Target, an Actinomycetes DUF4440 domain-containing protein: MSDNTADTLLKELFDLEHRGWEAISSANADFYREMVTDDTVVVEHDGVGTGQDLVAEIEANDSPFVGFTLENPKLVRITDDSAVLTYRATAEVTGRDMVYRLYMTSVYARRDGAWRLLFHQQTPVSS

Starting nanobody: QVQLQESGGGLVQPGGSLRLSCAASGFTFSLDEMSWVRQAPGEGREWVSSISPDGAEIYYADSVKGRFTIARDNVKNTLYLLMDSLKSDDTAVYYCARITLRSYRLKISWGQGTQVTVSS

Here is the predicted structure of the unmutated complex.
Amino acid sequence: MSDNTADTLLKELFDLEHRGWEAISSANADFYREMVTDDTVVVEHDGVGTGQDLVAEIEANDSPFVGFTLENPKLVRITDDSAVLTYRATAEVTGRDMVYRLYMTSVYARRDGAWRLLFHQQTPVSS
Amino acid sequence: QVQLQESGGGLVQPGGSLRLSCAASGFTFSLDEMSWVRQAPGEGREWVSSISPDGAEIYYADSVKGRFTIARDNVKNTLYLLMDSLKSDDTAVYYCARITLRSYRLKISWGQGTQVTVSS
């Protein structure tokens, strides 16, 4: 059954992801400090980290993105309380004449009545 | 630990050439974008050039385009900047920078810098 609940969840999680990008662009780690859990996994091109590693890297960021665009969100519902969100991101950095383009994957699960980020991985877009 | 060590700076006359090197260790060099950034006395840092991990994408600031060439050797873990037709405006400390695109952020690791002085 395709209904407005699926579209509503997509909008909810995409808006949540967008708020995260706003927090990162201001180097504000508080959003992610509340969003990650003890079992959060973040996969980077050079290794696997924790939610705490992500928070620490955001706090230490002295080159935050100055602009971003998020588009083409898709949602894969796993359970009533868990889903995969994918989208495309374009990000800009001050003083550089290049733009970073990425395919993003975030896995959310509801814990204690709130959505939490359990998994994140990004894939650079081939030029 | 990530280490970036620049070398090859010095004093040169206008119109001269220099080749800068940056020896990298403590990370998988071939997986990261690398950049040269310079800082003139009393100025902020100015991006000069970037090169993608595999060397296929190369970018230059307009102020150096046509005069500078960036290159990398992923076997020797070394970044290069060949500077030709040097001008007094190119006088600066030149920094090697490791650029890591992490989830939701850009991480930059800096070398210690090497002084380039262009003077008659």

The target site combines an acidic patch (E44, D46 and E57, with H45 alongside) and nonpolar surface from helices (I24, Y32, L54, I58), strands (Y100, L102) and a loop (F65). The target's strands also present polar H120 and Q122, and another loop carries R96, D97 and M98.

All edits are to the binder, and numbering runs sequentially along each chain, without an antibody scheme. Every structure here, and every gain, loss or tie, is a computational estimate rather than a measurement.

L101->M + S103->K, both in CDR3, gives a design that the model finds less likely to bind than the start. Originally, binder L101 rests against target F65, Y100 and L102, while binder S103 hydrogen-bonds to target E44 and H120. The edited nanobody cannot be placed reliably, so there are no new contacts to explain the loss or assign it to either edit. The start remains the running best.

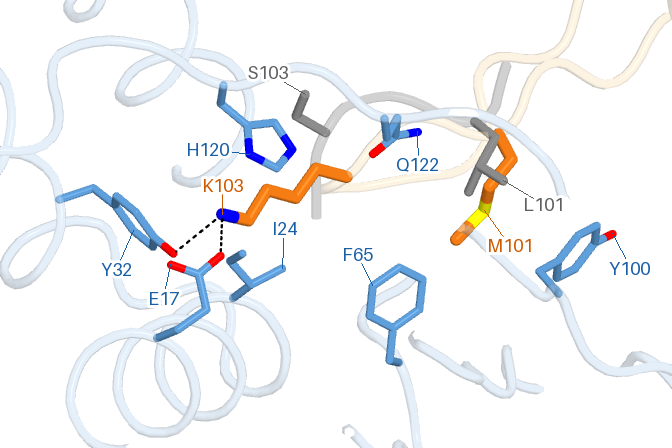
L101->M + S103->K near target F65, Y100 and H120, with old side chains gray, new ones orange and target residues blue. The close-ups each come from a single predicted structure, whose polar contacts are dashed; the text goes by what most predictions agree on, which may be fewer bonds.

With L31->A + E33->D + S103->N, predicted binding becomes less likely. In the start, binder L31 touches target H45, and binder E33 forms a salt bridge with target R96 and a hydrogen bond with target Y100. Shorter side chains may fall short of these partners, but the new pose is too uncertain to tell, and the asparagine could also be responsible.

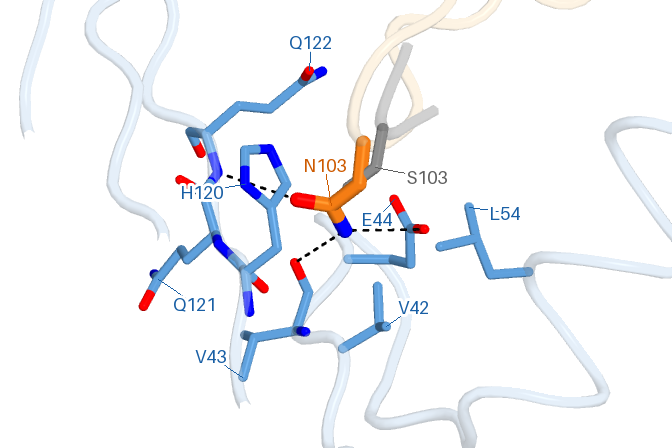
S103->N beside target E44, H120 and Q122.

R105->G makes the nanobody more likely to bind, by the model, and gives a new running best. The arginine's salt bridge and hydrogen bond to target E57 disappear, and glycine only grazes target N61, S63, P64 and F65. Neighbouring binder Y104 gives up its hydrogen bond to target E17 and now packs against and hydrogen-bonds to target E57. Glycine's small size and backbone freedom plausibly let CDR3 settle in a way that outweighs the lost charge pair.

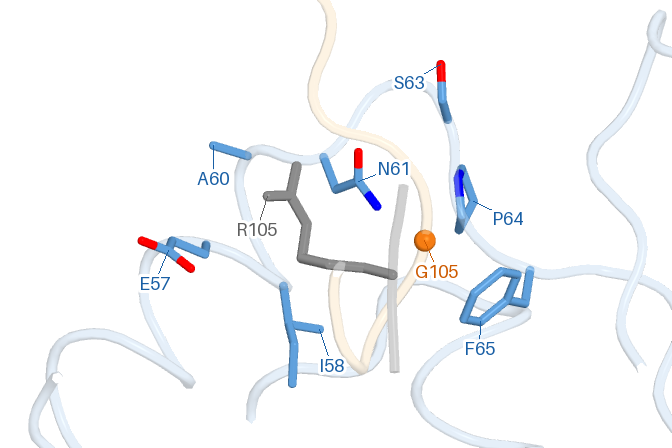
R105->G with target E57, N61, S63, P64 and F65.

S35->W + Y104->R leaves the design far less likely to bind in the model and is dropped. Arginine pairs with target E57 but lacks the tyrosine's packing against target L54 and N61 and its backbone bond to target F65. The bulky tryptophan hardly meets the target, and binder S50 loses its hydrogen bond to target R96. Either edit could account for the fall.

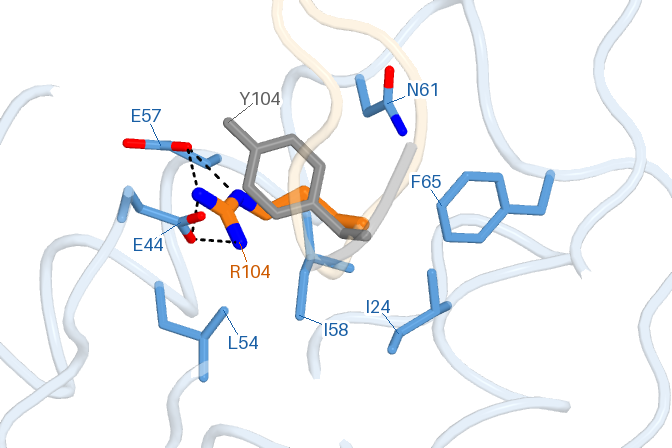
Y104->R among target I24, L54, E57, I58 and F65.

For R102->F, the computed chance of binding falls, so the running best stands. Arginine forms salt bridges with target D46 and E57, whereas phenylalanine lies against target E57 and N61 and bonds to target Q122 through its backbone. Its binder neighbours also rearrange, with Y104 losing its hydrogen bond to target E57. An uncharged ring appears to be a poor partner for this acidic patch.

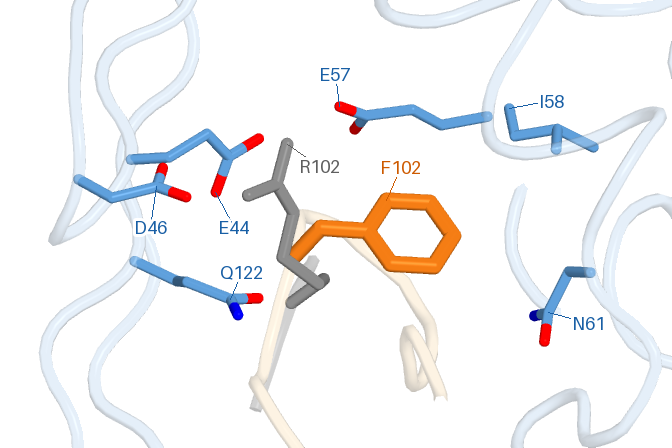
R102->F beside target E44, D46, E57 and N61.

L101->V + R102->K is, by the model, about as likely to bind as the running best, and is not kept. Valine holds on to target Y100 and the backbone bond to target Q122, but no longer reaches target F65, L102 or P124. Lysine retains the salt bridge to target D46, though not to E57. Keeping a nonpolar residue next to a positive one seems sufficient here, even with fewer contacts.

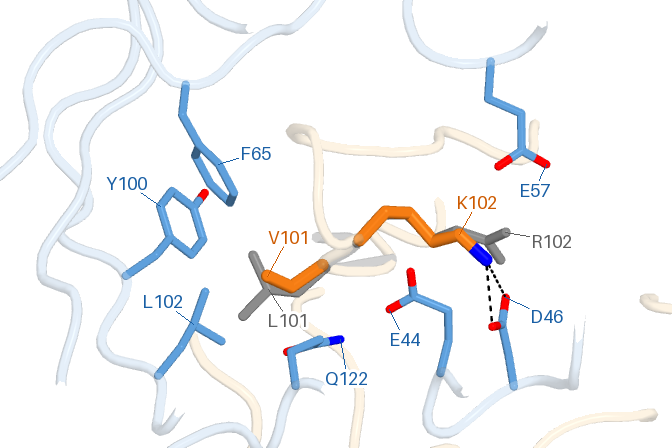
L101->V + R102->K with target D46, E57, F65 and Y100.

I99->V + T100->V + R102->K is predicted to be more likely to bind, and all three edits join G105 in the running best. Binder V99 stays at the fringe of the interface, as the isoleucine does. Binder V100 keeps the threonine's contact with target H45 and adds target D46. Binder K102 preserves the salt bridges to target D46 and E57 and also packs against D46, while binder R98 loses its bridge to that residue. A closer fit around D46 may explain the gain, but no single edit can be credited.

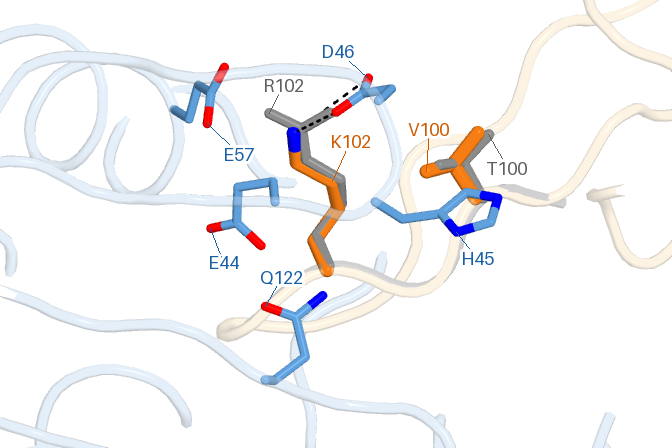
T100->V + R102->K near target E44, H45, D46 and E57.

Y104->R, now alone, makes binding far less likely according to the model. Arginine still touches target I24, L54 and I58, but the tyrosine's packing against target E57 and N61 is gone, along with the hydrogen bonds to target E57, N61 and F65. A flexible, charged chain apparently cannot replace a flat ring on this largely nonpolar surface, even with acidic residues nearby. The tyrosine stays.

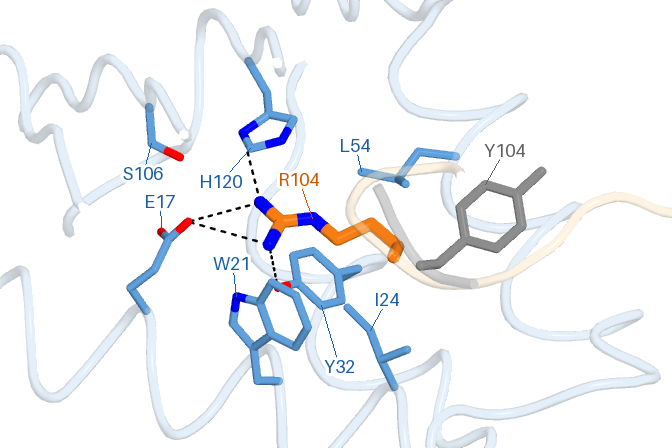
Y104->R with target W21, I24, Y32, L54 and H120.

The model rates E57->D + L101->I + L106->A much less likely to bind, and none of the edits is kept. In CDR2, binder D57 turns a glancing contact with target S127 into a hydrogen bond. Binder I101 retains the leucine's contacts except for target P124. Binder A106 keeps its backbone bond to target S63 and its contact with target V93, but loses target R96 and Y100. That lost packing is a plausible cause, although the alanine is not tested alone.

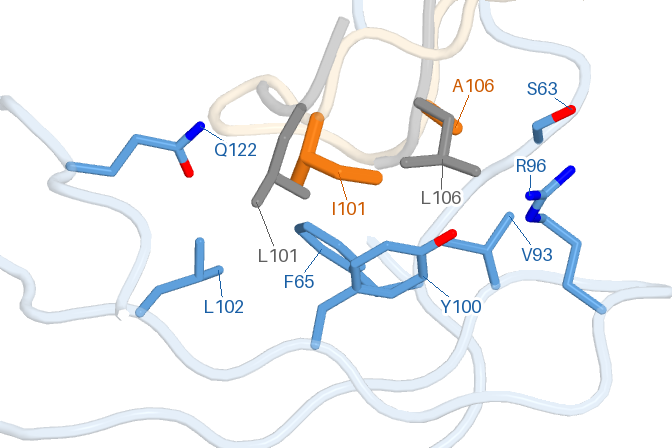
L101->I + L106->A among target F65, V93, R96 and Y100.

V100->S + Y104->K lowers the predicted likelihood of binding and is set aside. Serine trades the valine's packing against target H45 and D46 for a hydrogen bond to H45. Lysine stays near target E57 and N61 but leaves target I24, L54 and I58, and the backbone bond to target F65 is lost. This fits a preference for a ring at binder position 104, though the serine may contribute.

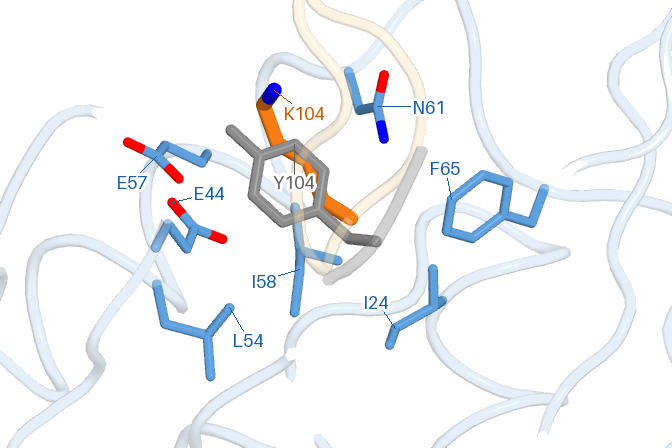
Y104->K beside target I24, L54, E57, I58 and N61.

After R98->L + I108->L, the design is less likely to bind, by the model, and the running best is unchanged. Binder R98 only brushes target D46, and its replacement has no lasting partner. Either side chain at binder position 108 makes marginal contact with target S63 and R96. The contacts do not explain this loss.

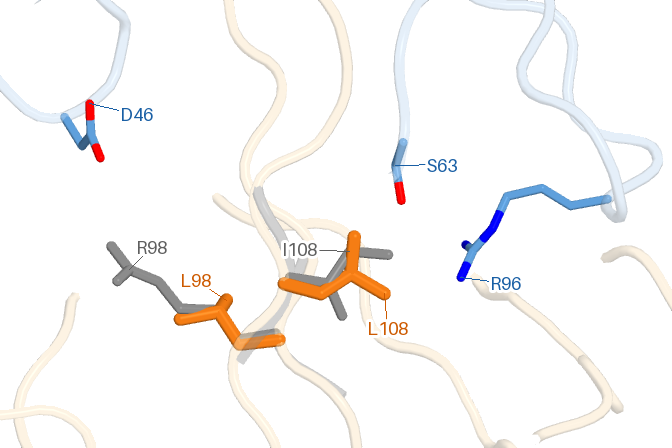
R98->L + I108->L with target D46, S63 and R96.

Y104->F leaves the modelled likelihood of binding essentially unchanged. Phenylalanine reproduces the packing against target I24, L54, E57, I58 and N61 and the backbone bonds to target N61 and F65. Only the hydroxyl's hydrogen bond to target E57 goes. Set beside the arginine and lysine designs, this suggests that the ring does the work and the hydroxyl is dispensable. The running best keeps tyrosine.

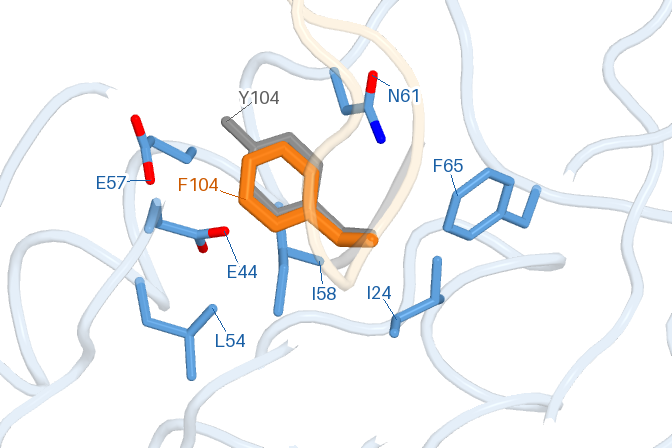
Y104->F among target I24, L54, E57, I58 and N61.

S50->V, in CDR2, sharply reduces the computed chance of binding and is discarded. Serine hydrogen-bonds to target R96 and touches target M98. Valine touches both but has no hydroxyl to offer, and binder S35 loses its own hydrogen bond to R96 as well. The target's arginine seems to need polar partners around its charged tip, for which nonpolar packing is no substitute.

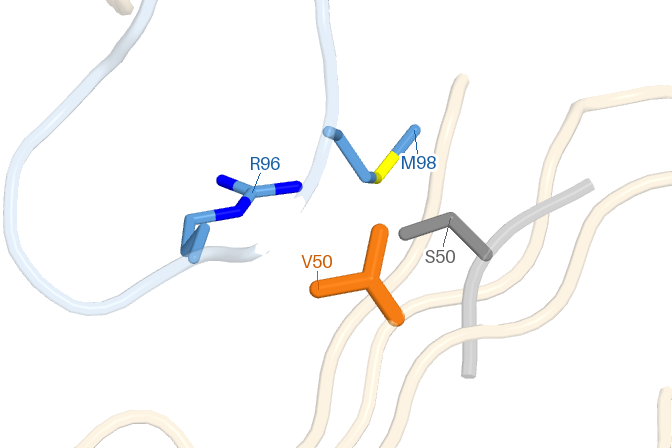
S50->V beside target R96 and M98.

With S35->Q + L101->Y, the nanobody is far less likely to bind in the model, so neither edit carries forward. Glutamine keeps the serine's hydrogen bond to target R96 and adds packing, but binder E33 loses its salt bridge and binder S50 its hydrogen bond to that arginine. Tyrosine at binder position 101 loses the leucine's contact with target F65. Both larger side chains may crowd their surroundings, and their effects cannot be separated.

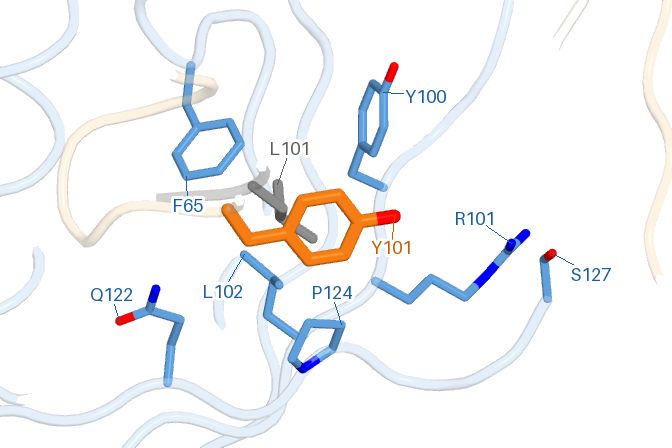
L101->Y with target F65, Y100, L102 and P124.

Binding is predicted to be far less likely for S50->G + I108->G, and the running best holds. Neither glycine maintains a target contact. Binder I108 has little contact to lose, but removing the side chain of binder S50 costs its contacts with target R96 and M98, and binder S35 again lets go of R96. This agrees with a role for the serine hydroxyl, although glycine at 108 might also loosen CDR3.

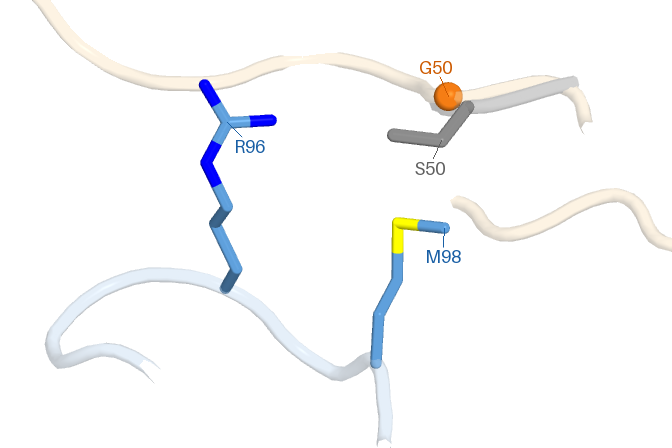
S50->G near target R96 and M98.

G105->I + K107->N is much less likely to bind, by the model, and is not retained. Isoleucine reaches target I24, which glycine does not, and asparagine replaces the lysine's salt bridge to target D46 with a hydrogen bond to target E57. The pose shifts, and binder E33 and S35 lose their bonds to target R96. Bulk at 105 may undo the arrangement that glycine allows, but the lost charge at 107 could matter too.

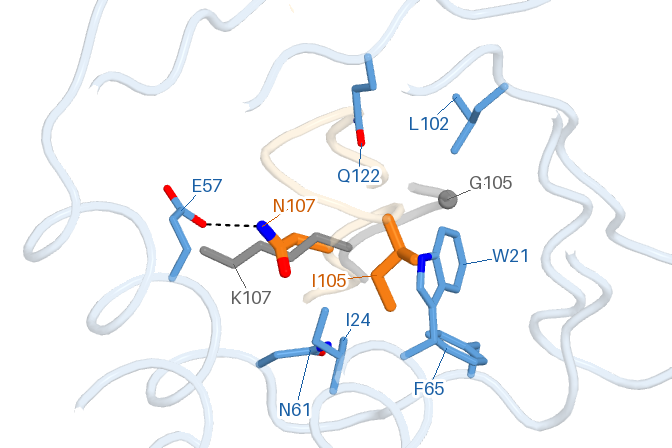
G105->I + K107->N near target I24, E57 and N61, with the old binder laid onto the new pose.

L101->V + S103->M raises the modelled likelihood of binding and becomes the running best. Methionine gives up the serine's side-chain hydrogen bonds to target E44, H120 and Q122. It packs instead against target Y32, L54 and H120, a surface that binder Y104 touches in the starting design, while its backbone bonds to target E44 and Q122. Valine keeps the leucine's contacts apart from target P124, and binder K102 gains a salt bridge to target E44 and a backbone bond to target Q122. Filling nonpolar space with methionine is a reasonable explanation, though no design isolates that edit.

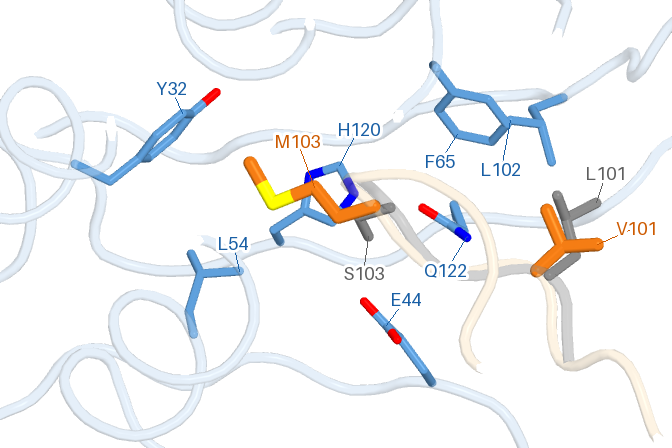
L101->V + S103->M among target Y32, L54, F65, H120 and Q122.

E33->D + S35->G makes the design far less likely to bind, according to the model, and is dropped. Aspartate has the glutamate's charge but is one carbon shorter, and it loses both the salt bridge to target R96 and the hydrogen bond to target Y100. Glycine removes the serine's hydrogen bond to target R96. Reach appears to matter as well as charge, although the loss cannot be divided between the edits.

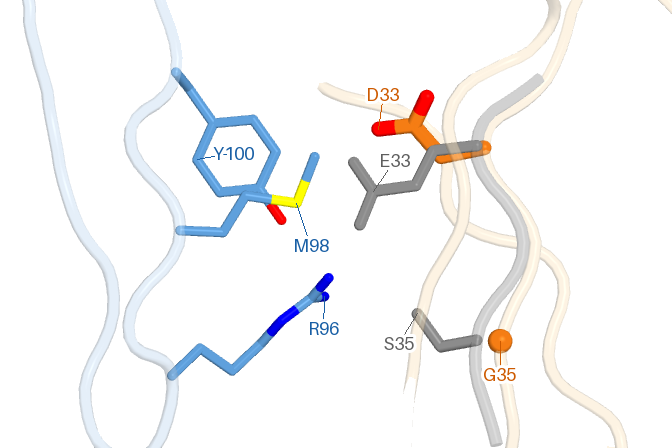
E33->D + S35->G with target R96, M98 and Y100.

The overall best design carries I99->V + T100->V + L101->V + R102->K + S103->M + R105->G, all in CDR3. By the model, it is far more likely to bind than the start, and its interface is predicted with confidence.

Its sequence: QVQLQESGGGLVQPGGSLRLSCAASGFTFSLDEMSWVRQAPGEGREWVSSISPDGAEIYYADSVKGRFTIARDNVKNTLYLLMDSLKSDDTAVYYCARVVVKMYGLKISWGQGTQVTVSS

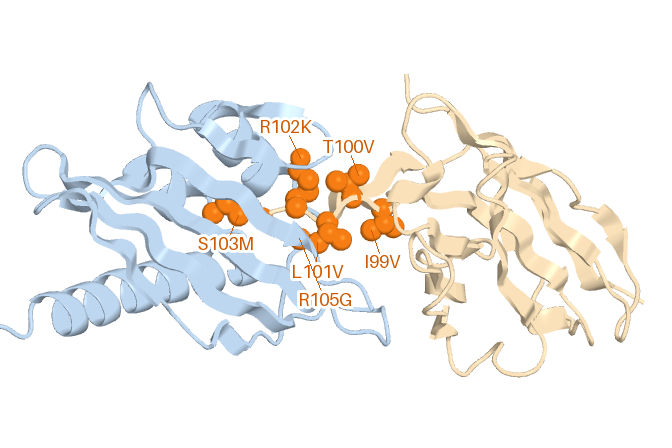
The whole final complex, with the target pale blue, the binder pale orange and side chains that differ from the start as orange spheres.

For this target, the predictions favor a CDR3 that combines nonpolar packing with well-placed positive charge. Binder position 101 suits a modest aliphatic side chain against target F65, Y100 and L102, and binder 103 suits methionine against target Y32, L54 and H120. Binder 104 calls for an aromatic ring, tyrosine or phenylalanine, over target I24, L54 and I58. Glycine at binder 105 appears to let the loop settle, with binder L106 reaching target V93, R96 and Y100. At the target's acidic patch, the favored binder residues are valine at 100 and positive side chains at 102 and 107. Backbone hydrogen bonds to target E44, S63, F65 and Q122 accompany this arrangement.

Outside CDR3, the predictions favor keeping binder E33, S35 and S50 as polar partners for target R96, since every design that alters one of them fares worse. They argue against resizing those side chains or removing their polar groups, and against a positive chain at binder 104 or an uncharged ring at 102. On the weaker evidence of combined edits, they also discourage restoring bulk at binder 105 or trimming the leucine at 106.